Our starting design was a 91-residue minibinder directed at the plasmid stabilization system protein ParE from an unclassified Lachnospiraceae bacterium. Every structure and binding outcome here was computed, not measured.

The target sequence: MVYDKYDVILSPLAYEDLDNIYNGVLQVSQDLDTAKEYLAALKEKILGLEDNPQIHPIRKYGIFANKGYRYTDYKKYTIIFKILDDTKEVLVITICLTSADV

The starting binder: SLKDIYISLFKELLKAPGIDREAIKIGLEFIENIDDDKFLKALREYAEEEDEEALEKHADEIKKAINSDDPQLRNEAAQFLKLVRYAAKNQ

Predicted starting complex, target first:
């Protein structure tokens, strides 16, 4: 059994998205620990892409549909990424809301 | 030109509901002043199209998304355009 190990890299836009998500959770909860825990869990989901990122489906909706983009979800967010097989990297492109109830 | 088409998309996005107009204005000014080849390189990378005709077709998809009733499609169009701006800026 062979596991593919990928280096997970965030685009500048993905860093901006994480910052906005953190600040949004902090603003709603008014609790630093809640916001930190939320972001830590989201980062853990993102880091999980280092293991067999190819098992995640190709994006089939929206602007990123049916190109080389893949996705995975964390709660109300969709993590959109590309696999760079040449360098064994996962590039996280952006983290978008999955639903309109935010 | 492809750059002119995408400048037009930025301008349409400024009119869309629920869009961060200030972020789009900054992106528009940047794209208007960047070399065409830098813009084109970033566009090809994230649209995953090399052919000019395919890139024009992709721009039509973005235009439809900007004018969609679905706020998630409008947001994805905005995120894609911001992505191209970031990529072009970092070249």
């Amino acid at each position: 059994m062979v596991y593919d190990k990928y280096d997970v890299i965030l685009s500048p836009l993905a860093y901006e998205d994480l910052d906005n998500i953190y600040n949004g959770v902090l603003q709603v909860s008014q609790d630093l620990d809640t916001a930190k825990e939320y972001l830590a869990a989201l980062k853990e989901k993102i880091l999980g892409l280092e293991d067999n990122p190819q098992i995640h489906p190709i994006r089939k909706y929206g602007i990123f549909a049916n190109k080389g983009y893949r996705y995975t979800d964390y709660k109300k967010y969709t993590i959109i990424f590309k696999i760079l097989d040449d360098t064994k990297e996962v590039l996280v492109i952006t983290i978008c809301l999955t639903s309109a109830d935010v | 030109s492809l750059k002119d088409i995408y400048i037009s998309l930025f301008k349409e996005l400024l009119k869309a509901p629920g869009i961060d107009r200030e972020a789009i204005k900054i992106g528009l000014e940047f794209i208007e002043n960047i070399d065409d080849d830098k813009f084109l390189k970033a566009l090809r990378e994230y649209a995953e199209e090399e052919d000019e005709e395919a890139l024009e077709k992709h721009a039509d998809e973005i235009k439809k998304a900007i004018n969609s009733d679905d706020p998630q499609l409008r947001n994805e169009a905005a995120q894609f355009l911001k992505l191209v701006r970031y990529a072009a800026k970092n070249q």

The binder sat mainly on its fifth helix. At one end, its Gln72 lay against target Thr98 and Ser99. In the middle, its Glu76 paired with target Arg59, its Phe80 rested on target Ile63 and Phe64, and its Gln79 hydrogen-bonded to target Asp17 and Thr94. Further along, its Lys82, Leu83 and Tyr86 met the target helix carrying Pro12, Leu13 and Glu16. The binder's third and fourth helices and neighboring loops added contacts around the edge.

A script chose each round's mutations and applied them to the best design so far, the parent.

## Round 1: positions 45, 61 and 86

With leucine in place of Glu45, aspartate in place of Glu61 and leucine in place of Tyr86, the complex was predicted to be less stable. Binder Leu86 still covered target Pro12 and Leu13 but had no hydroxyl for Glu16. That loss may have outweighed a new backbone hydrogen bond between binder Leu45 and target Lys82. We kept the starting design.

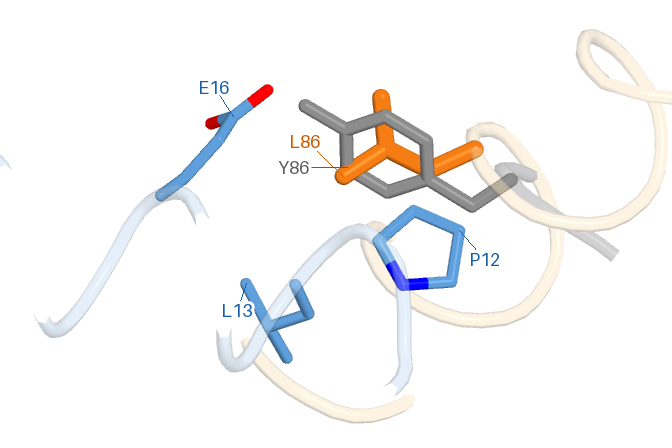
Leucine in place of Tyr86 beside target Pro12, Leu13 and Glu16, with the old side chain gray, the new one orange and target residues blue. Dashes in these pictures mark polar contacts in a single prediction; a bond that most other predictions lack is treated as absent in the text.

## Round 2: positions 38, 58 and 75

Relative to the parent, alanine in place of Lys38, phenylalanine in place of His58 and histidine in place of Asn75 gave better predicted binding. On the fourth helix, His58 had only grazed target Ile63 and Lys67, whereas the greasier phenylalanine settled against both. Binder His75 picked up target Cys96, and position 38 stayed off the interface. Either new contact could have helped, and all three mutations went forward.

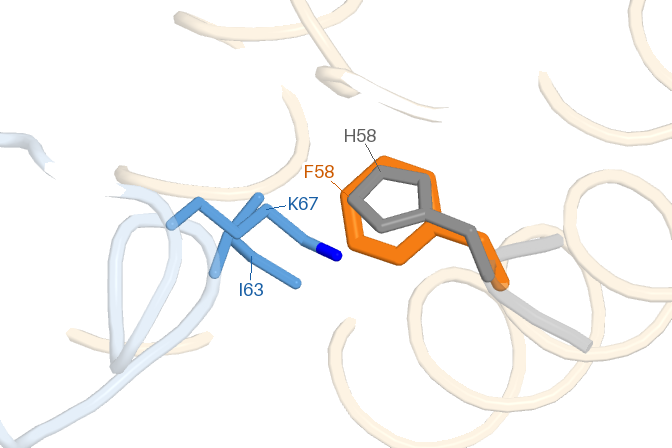
Phenylalanine in place of His58, with target Ile63 and Lys67.

## Round 3: positions 49 and 58

Bearing valine in place of Glu49 and histidine in place of Phe58, the binder was expected to bind far less strongly. Valine gave up a salt bridge to target Lys67, although binder Glu61 formed one instead. Histidine lost the packing on target Ile63, suggesting that this patch preferred a nonpolar ring. The parent stayed.

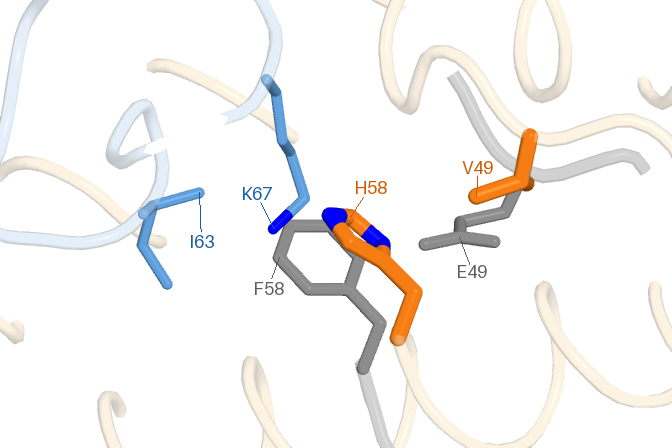
Histidine in place of Phe58 and valine in place of Glu49, with target Ile63 and Lys67.

## Round 4: positions 47, 48 and 76

Following aspartate in place of Ala47, alanine in place of Glu48 and tryptophan in place of Glu76, the modelled complex was far less stable, with no reliable placement of the binder. Glu76 had paired with target Arg59 and hydrogen-bonded to the Ile63 backbone. A bulky, neutral tryptophan seemed ill suited to that role, though it was not tested alone.

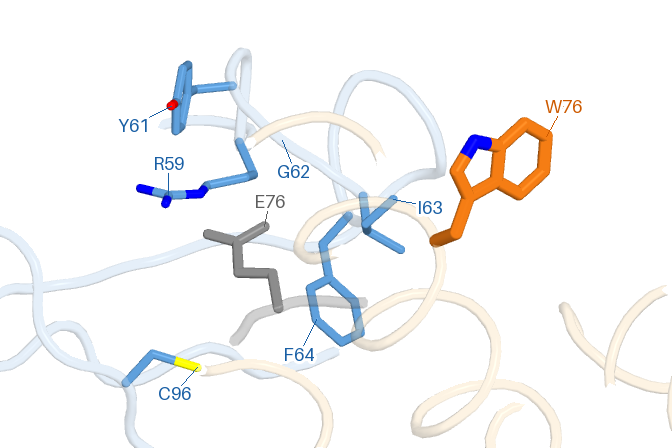
Tryptophan in place of Glu76, laid onto the parent's pose, near target Arg59, Ile63 and Phe64.

## Round 5: positions 61, 72 and 75

Compared with the parent, tryptophan in place of Glu61, asparagine in place of Gln72 and tryptophan in place of His75 gave far worse predicted binding. The pose was uncertain, so we could only guess that the large rings crowded the interface, or that asparagine fell short of target Thr98 and Ser99.

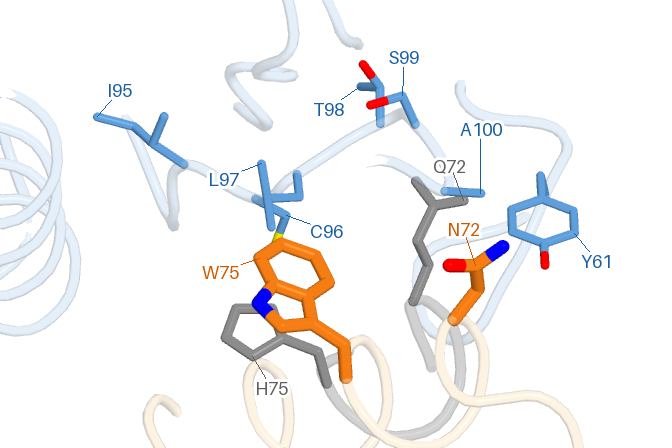
Asparagine in place of Gln72 and tryptophan in place of His75, overlaid on the parent's pose, near target Cys96, Thr98 and Ser99.

## Round 6: positions 73, 80 and 86

Carrying phenylalanine in place of Leu73, methionine in place of Phe80 and phenylalanine in place of Tyr86, the binder was predicted to bind far more weakly. No trustworthy arrangement emerged. These conservative-looking mutations added bulk beside target Gly62, removed the ring lying on Ile63 and Phe64, and deleted the hydroxyl serving Glu16. Any might have mattered.

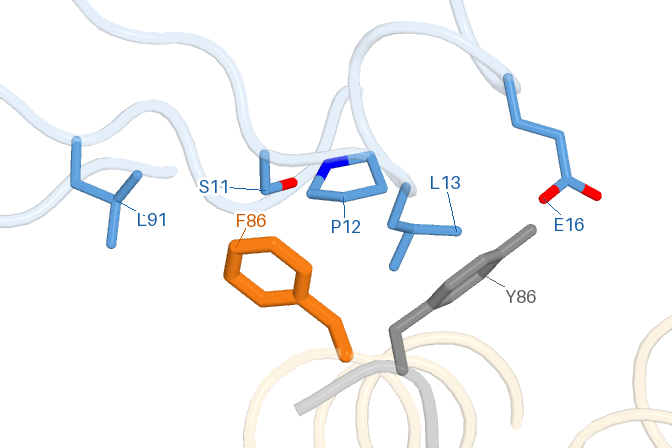
Phenylalanine in place of Tyr86, with target Pro12, Leu13 and Glu16.

## Round 7: positions 49, 76 and 79

With tyrosine in place of Glu49 and asparagine in place of both Glu76 and Gln79, the computed complex was far less stable and its geometry unresolved. The mutations removed the charges facing target Lys67 and Arg59, and shortened the amide that had reached Asp17 and Thr94. Both charge and reach plausibly counted.

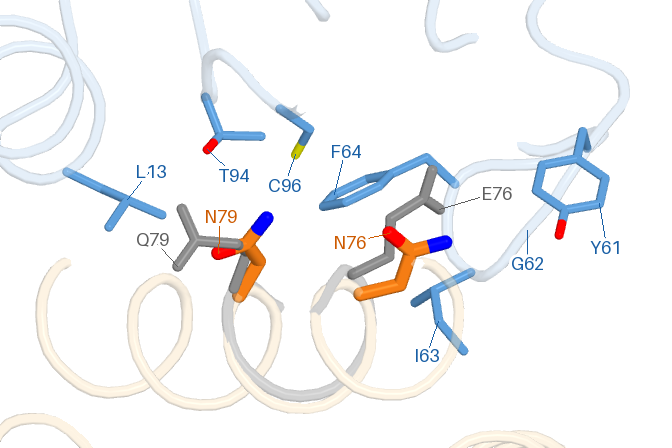
Asparagine in place of Glu76 and Gln79, laid onto the parent's pose, near target Leu13, Ile63, Phe64 and Thr94.

## Round 8: positions 24, 58 and 86

Against the parent, alanine in place of Ile24, leucine in place of Phe58 and lysine in place of Tyr86 were predicted to bind far worse. Binder Lys86 kept the tyrosine's packing and formed a salt bridge with target Glu16, so satisfying that acid was not enough. Leu58, though nonpolar, lost target Ile63. Ala24 made no lasting target contact but might have loosened the binder's fold.

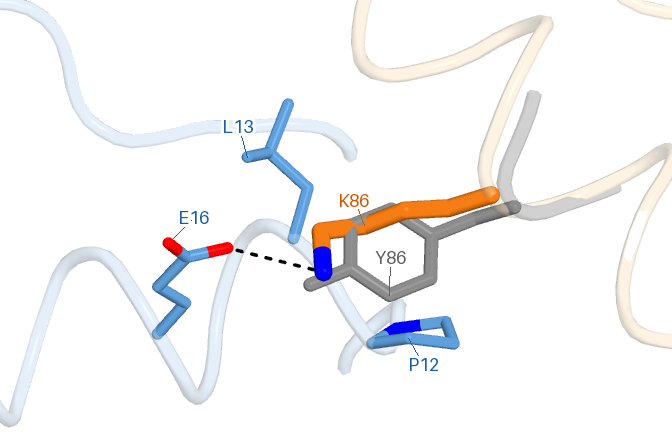
Lysine in place of Tyr86, with target Pro12, Leu13 and Glu16.

## Round 9: positions 73 and 76

Bearing alanine in place of Leu73 and aspartate in place of Glu76, the binder had far weaker predicted affinity and no dependable pose. Aspartate kept the charge but was a carbon shorter, perhaps too short to reach both target Arg59 and the Ile63 backbone. Alanine also offered less surface to target Gly62.

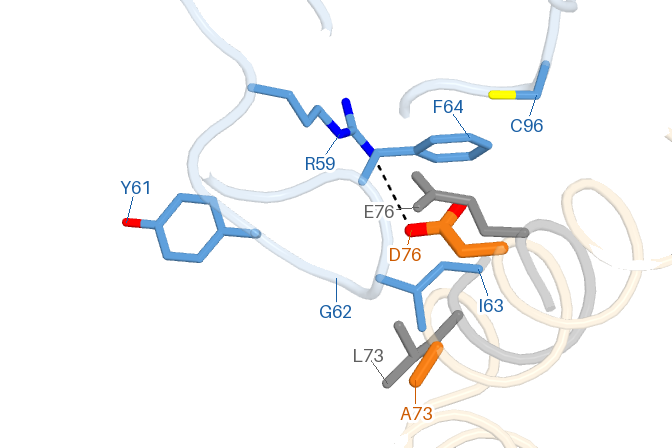
Aspartate in place of Glu76 and alanine in place of Leu73, with target Arg59, Gly62 and Ile63.

## Round 10: positions 27 and 48

Following alanine in place of Gly27 and glycine in place of Glu48, the complex was predicted to be more stable. The contacts did not explain this: neither new residue held onto the target, and a salt bridge to target Lys82 disappeared. Alanine generally suits a helix and glycine a turning loop, so the binder's own shape may have benefited. This became the parent.

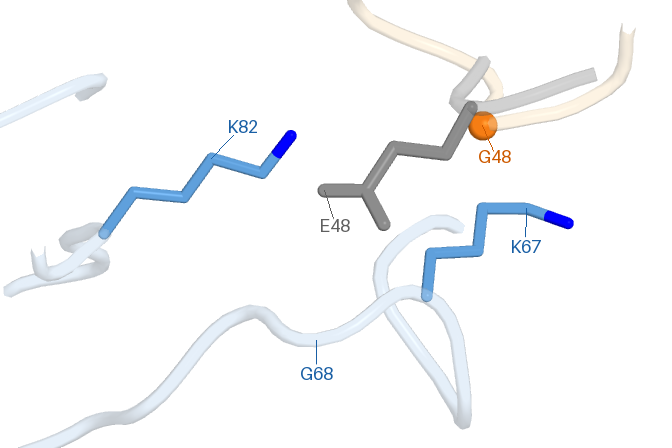
Glycine in place of Glu48, with target Lys67, Gly68 and Lys82.

## Round 11: positions 70 and 79

Relative to that parent, threonine in place of Asp70 and lysine in place of Gln79 gave far worse modelled binding. Binder Lys79 looked well connected, pairing with target Asp17 and hydrogen-bonding to Thr94 and the Ile95 backbone. However, Thr70 lost the hydrogen bond to target Tyr61, and binder His75 and Lys82 lost their packing. The lysine may have disturbed its neighbors.

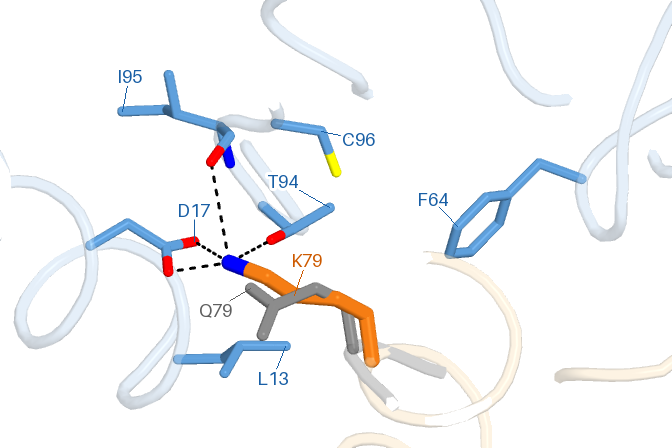
Lysine in place of Gln79, with target Asp17, Thr94 and Ile95.

## Round 12: positions 61 and 86

Carrying arginine in place of Glu61 and glutamine in place of Tyr86, the binder was expected to bind far less strongly, and could not be positioned reliably. Glutamine could still hydrogen-bond but had no ring for target Pro12 and Leu13. Arginine reversed a charge near target Lys67, possibly adding repulsion.

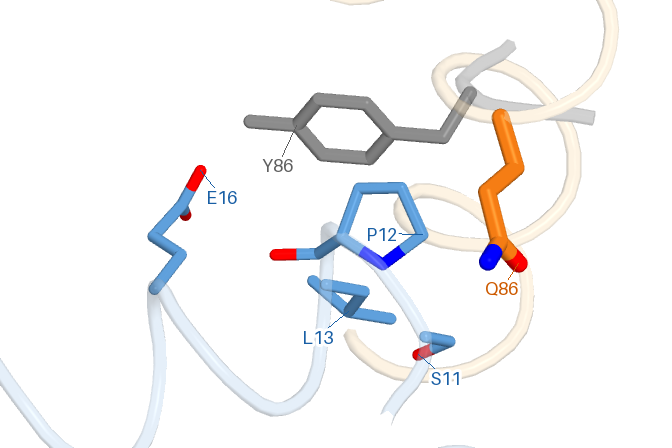
Glutamine in place of Tyr86, overlaid on the parent's pose, near target Pro12, Leu13 and Glu16.

## Round 13: positions 72, 75 and 76

With aspartate in place of Gln72, asparagine in place of His75 and valine in place of Glu76, the predicted complex was far less stable, its arrangement uncertain. Valine could not pair with target Arg59, and asparagine restored a residue that had not held target Cys96. The effect of shortening and charging position 72 could not be separated out.

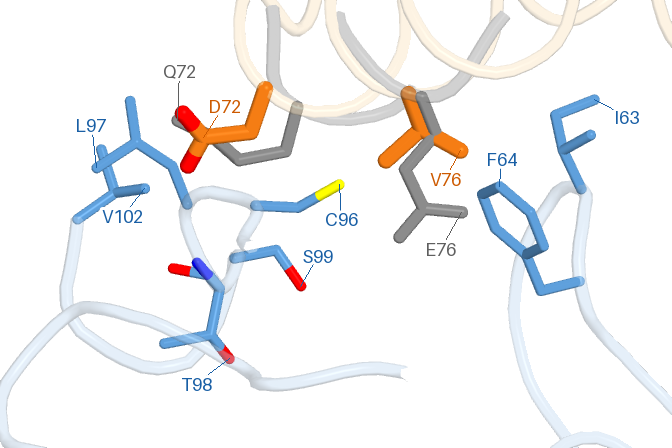
Valine in place of Glu76 and aspartate in place of Gln72, laid onto the parent's pose, near target Ile63, Phe64 and Ser99.

## Round 14: positions 16, 83 and 86

Compared with the parent, serine in place of Ala16, methionine in place of Leu83 and phenylalanine in place of Tyr86 gave far worse computed binding. Binder Ser16 lay off the interface, and Met83 added target Phe64 while keeping Ile93. Phe86 preserved the packing but lost the hydrogen bond to target Glu16, making the missing hydroxyl a reasonable suspect.

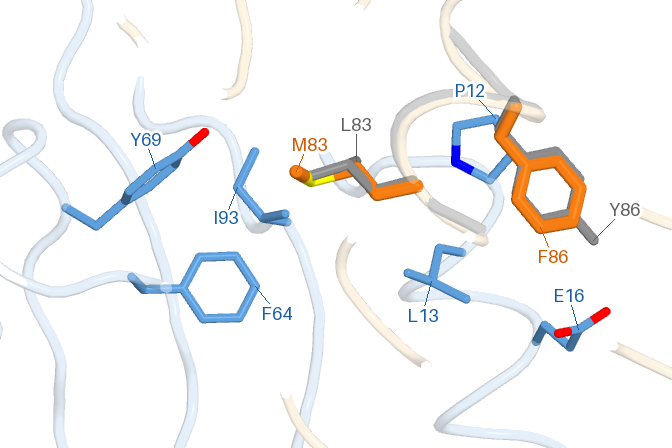
Phenylalanine in place of Tyr86 and methionine in place of Leu83, with target Pro12, Glu16, Phe64 and Ile93.

## Round 15: positions 58 and 62

Bearing tyrosine in place of Phe58 and leucine in place of Ile62, the binder was predicted to bind less strongly. Tyr58 traded packing on target Ile63 for a hydrogen bond to its backbone, while binder Leu62 moved against that residue. The exchange apparently did not make up for phenylalanine's fit.

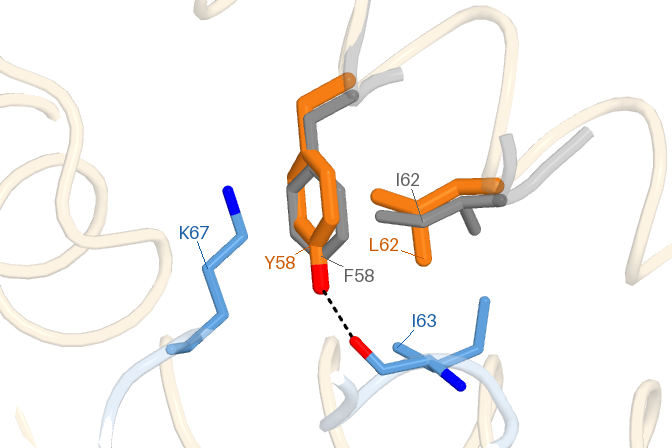
Tyrosine in place of Phe58 and leucine in place of Ile62, with target Ile63 and Lys67.

## Round 16: positions 75, 82 and 86

Following phenylalanine in place of His75, glutamine in place of Lys82 and isoleucine in place of Tyr86, the modelled complex was less stable. Binder Phe75 kept target Cys96, but target Glu16 lost both its salt bridge and its hydrogen bond, a likely cost. Binder Phe58 also slipped off target Ile63.

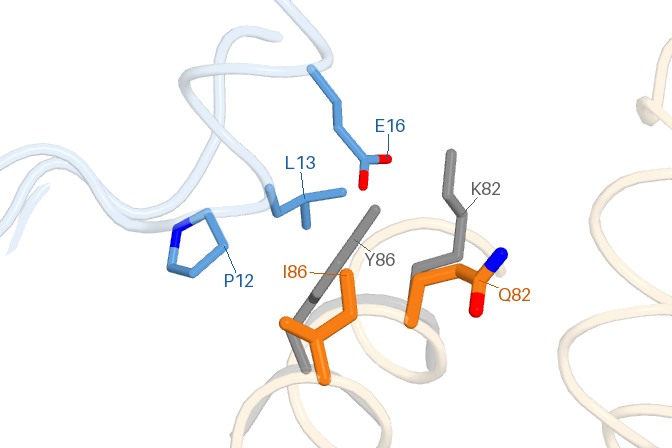
Isoleucine in place of Tyr86 and glutamine in place of Lys82, with target Pro12, Leu13 and Glu16.

## Round 17: positions 56 and 85

Against the parent, lysine in place of Glu56 and tyrosine in place of Arg85 gave better predicted binding. Neither position, on the binder's fourth and fifth helices, engaged the target steadily before or after, so the contacts offered no explanation. Both mutations went forward.

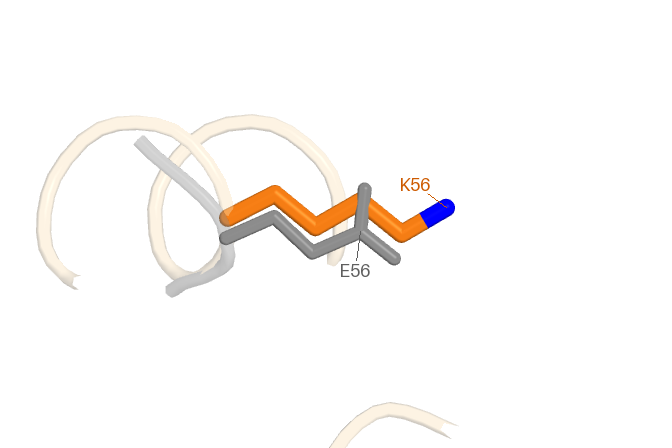
Lysine in place of Glu56, with no target residue close enough to draw.

## Round 18: positions 62 and 82

Carrying tyrosine in place of Ile62 and glutamine in place of Lys82, the binder had far weaker predicted affinity and no convincing pose. Glutamine removed the charge facing target Glu16. It had been compatible with a pose in round 16, however, so the bulky tyrosine near target Ile63 may have contributed.

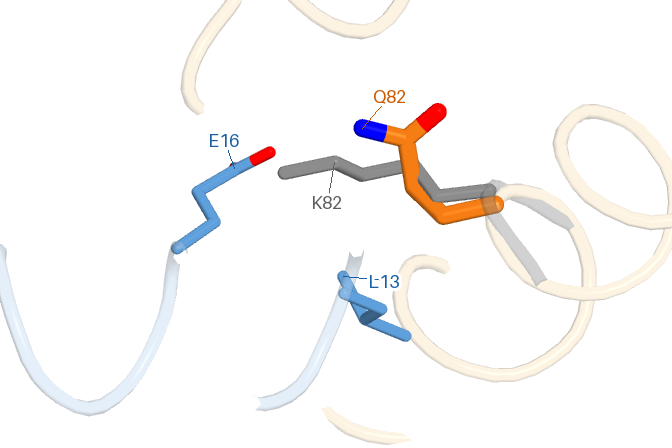
Glutamine in place of binder Lys82, overlaid on the parent's pose, near target Leu13 and Glu16.

## Round 19: positions 73, 79 and 86

With phenylalanine in place of Leu73, arginine in place of Gln79 and phenylalanine in place of Tyr86, the complex was predicted to be far less stable. Binder Phe73 lay on target Gly62, and Arg79 paired with target Asp17 but left Leu13. As with lysine at 79, binder His75 and Lys82 lost their packing, hinting that long cations fitted poorly there. Phe86 again lacked the hydrogen bond to target Glu16.

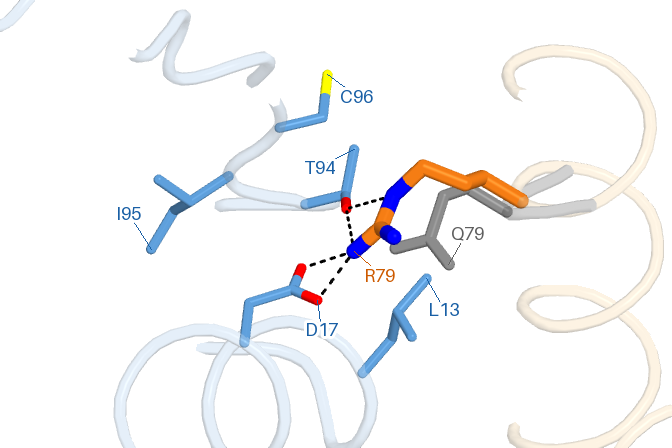
Arginine in place of Gln79, with target Leu13, Asp17, Thr94 and Cys96.

## The resulting design

The best design came from round 17: SLKDIYISLFKELLKAPGIDREAIKIALEFIENIDDDAFLKALREYAGEEDEEALKKFADEIKKAINSDDPQLRHEAAQFLKLVYYAAKNQ

It carried Ala27, Ala38, Gly48, Lys56, Phe58, His75 and Tyr85. Its predicted binding was far better than the start's, and its interface was modelled with confidence.

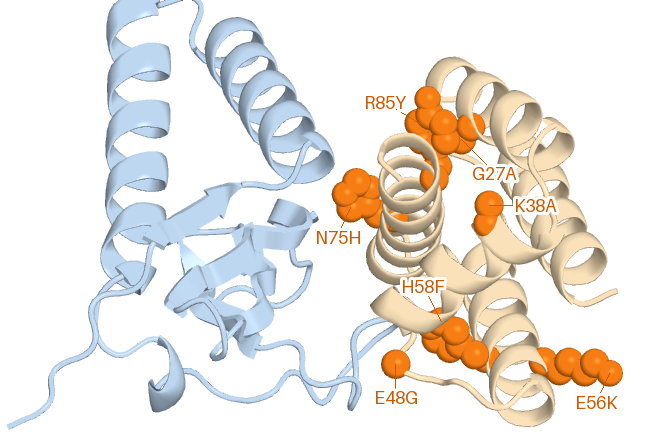
The final complex, with the target pale blue, the binder pale orange and side chains differing from the start as orange spheres.

## What the target wanted

Since mutations always came in groups, these preferences remained inferences. The predictions favored nonpolar cover for the target's Ile63 and Phe64 loop, from binder Phe58, Ala65 and Phe80, and for target Ile93, from binder Tyr46 and Leu83. They favored polar side chains of the right length: binder Glu76 for target Arg59 and the Ile63 backbone, neutral Gln79 for Asp17 and Thr94, and Asp70 for Tyr61. Binder Gln72 and His75 covered target Thr98 and Cys96. At the target helix, they favored binder Lys82 and Tyr86, which combined packing with polar bonds to Glu16.

The things to avoid were replacing binder Glu76, even with aspartate, putting a long cation at 79, giving up phenylalanine at 58, and losing either the ring or the hydroxyl at 86. An extra salt bridge was no guarantee of better predicted binding, and some gains came from positions with no steady target contact.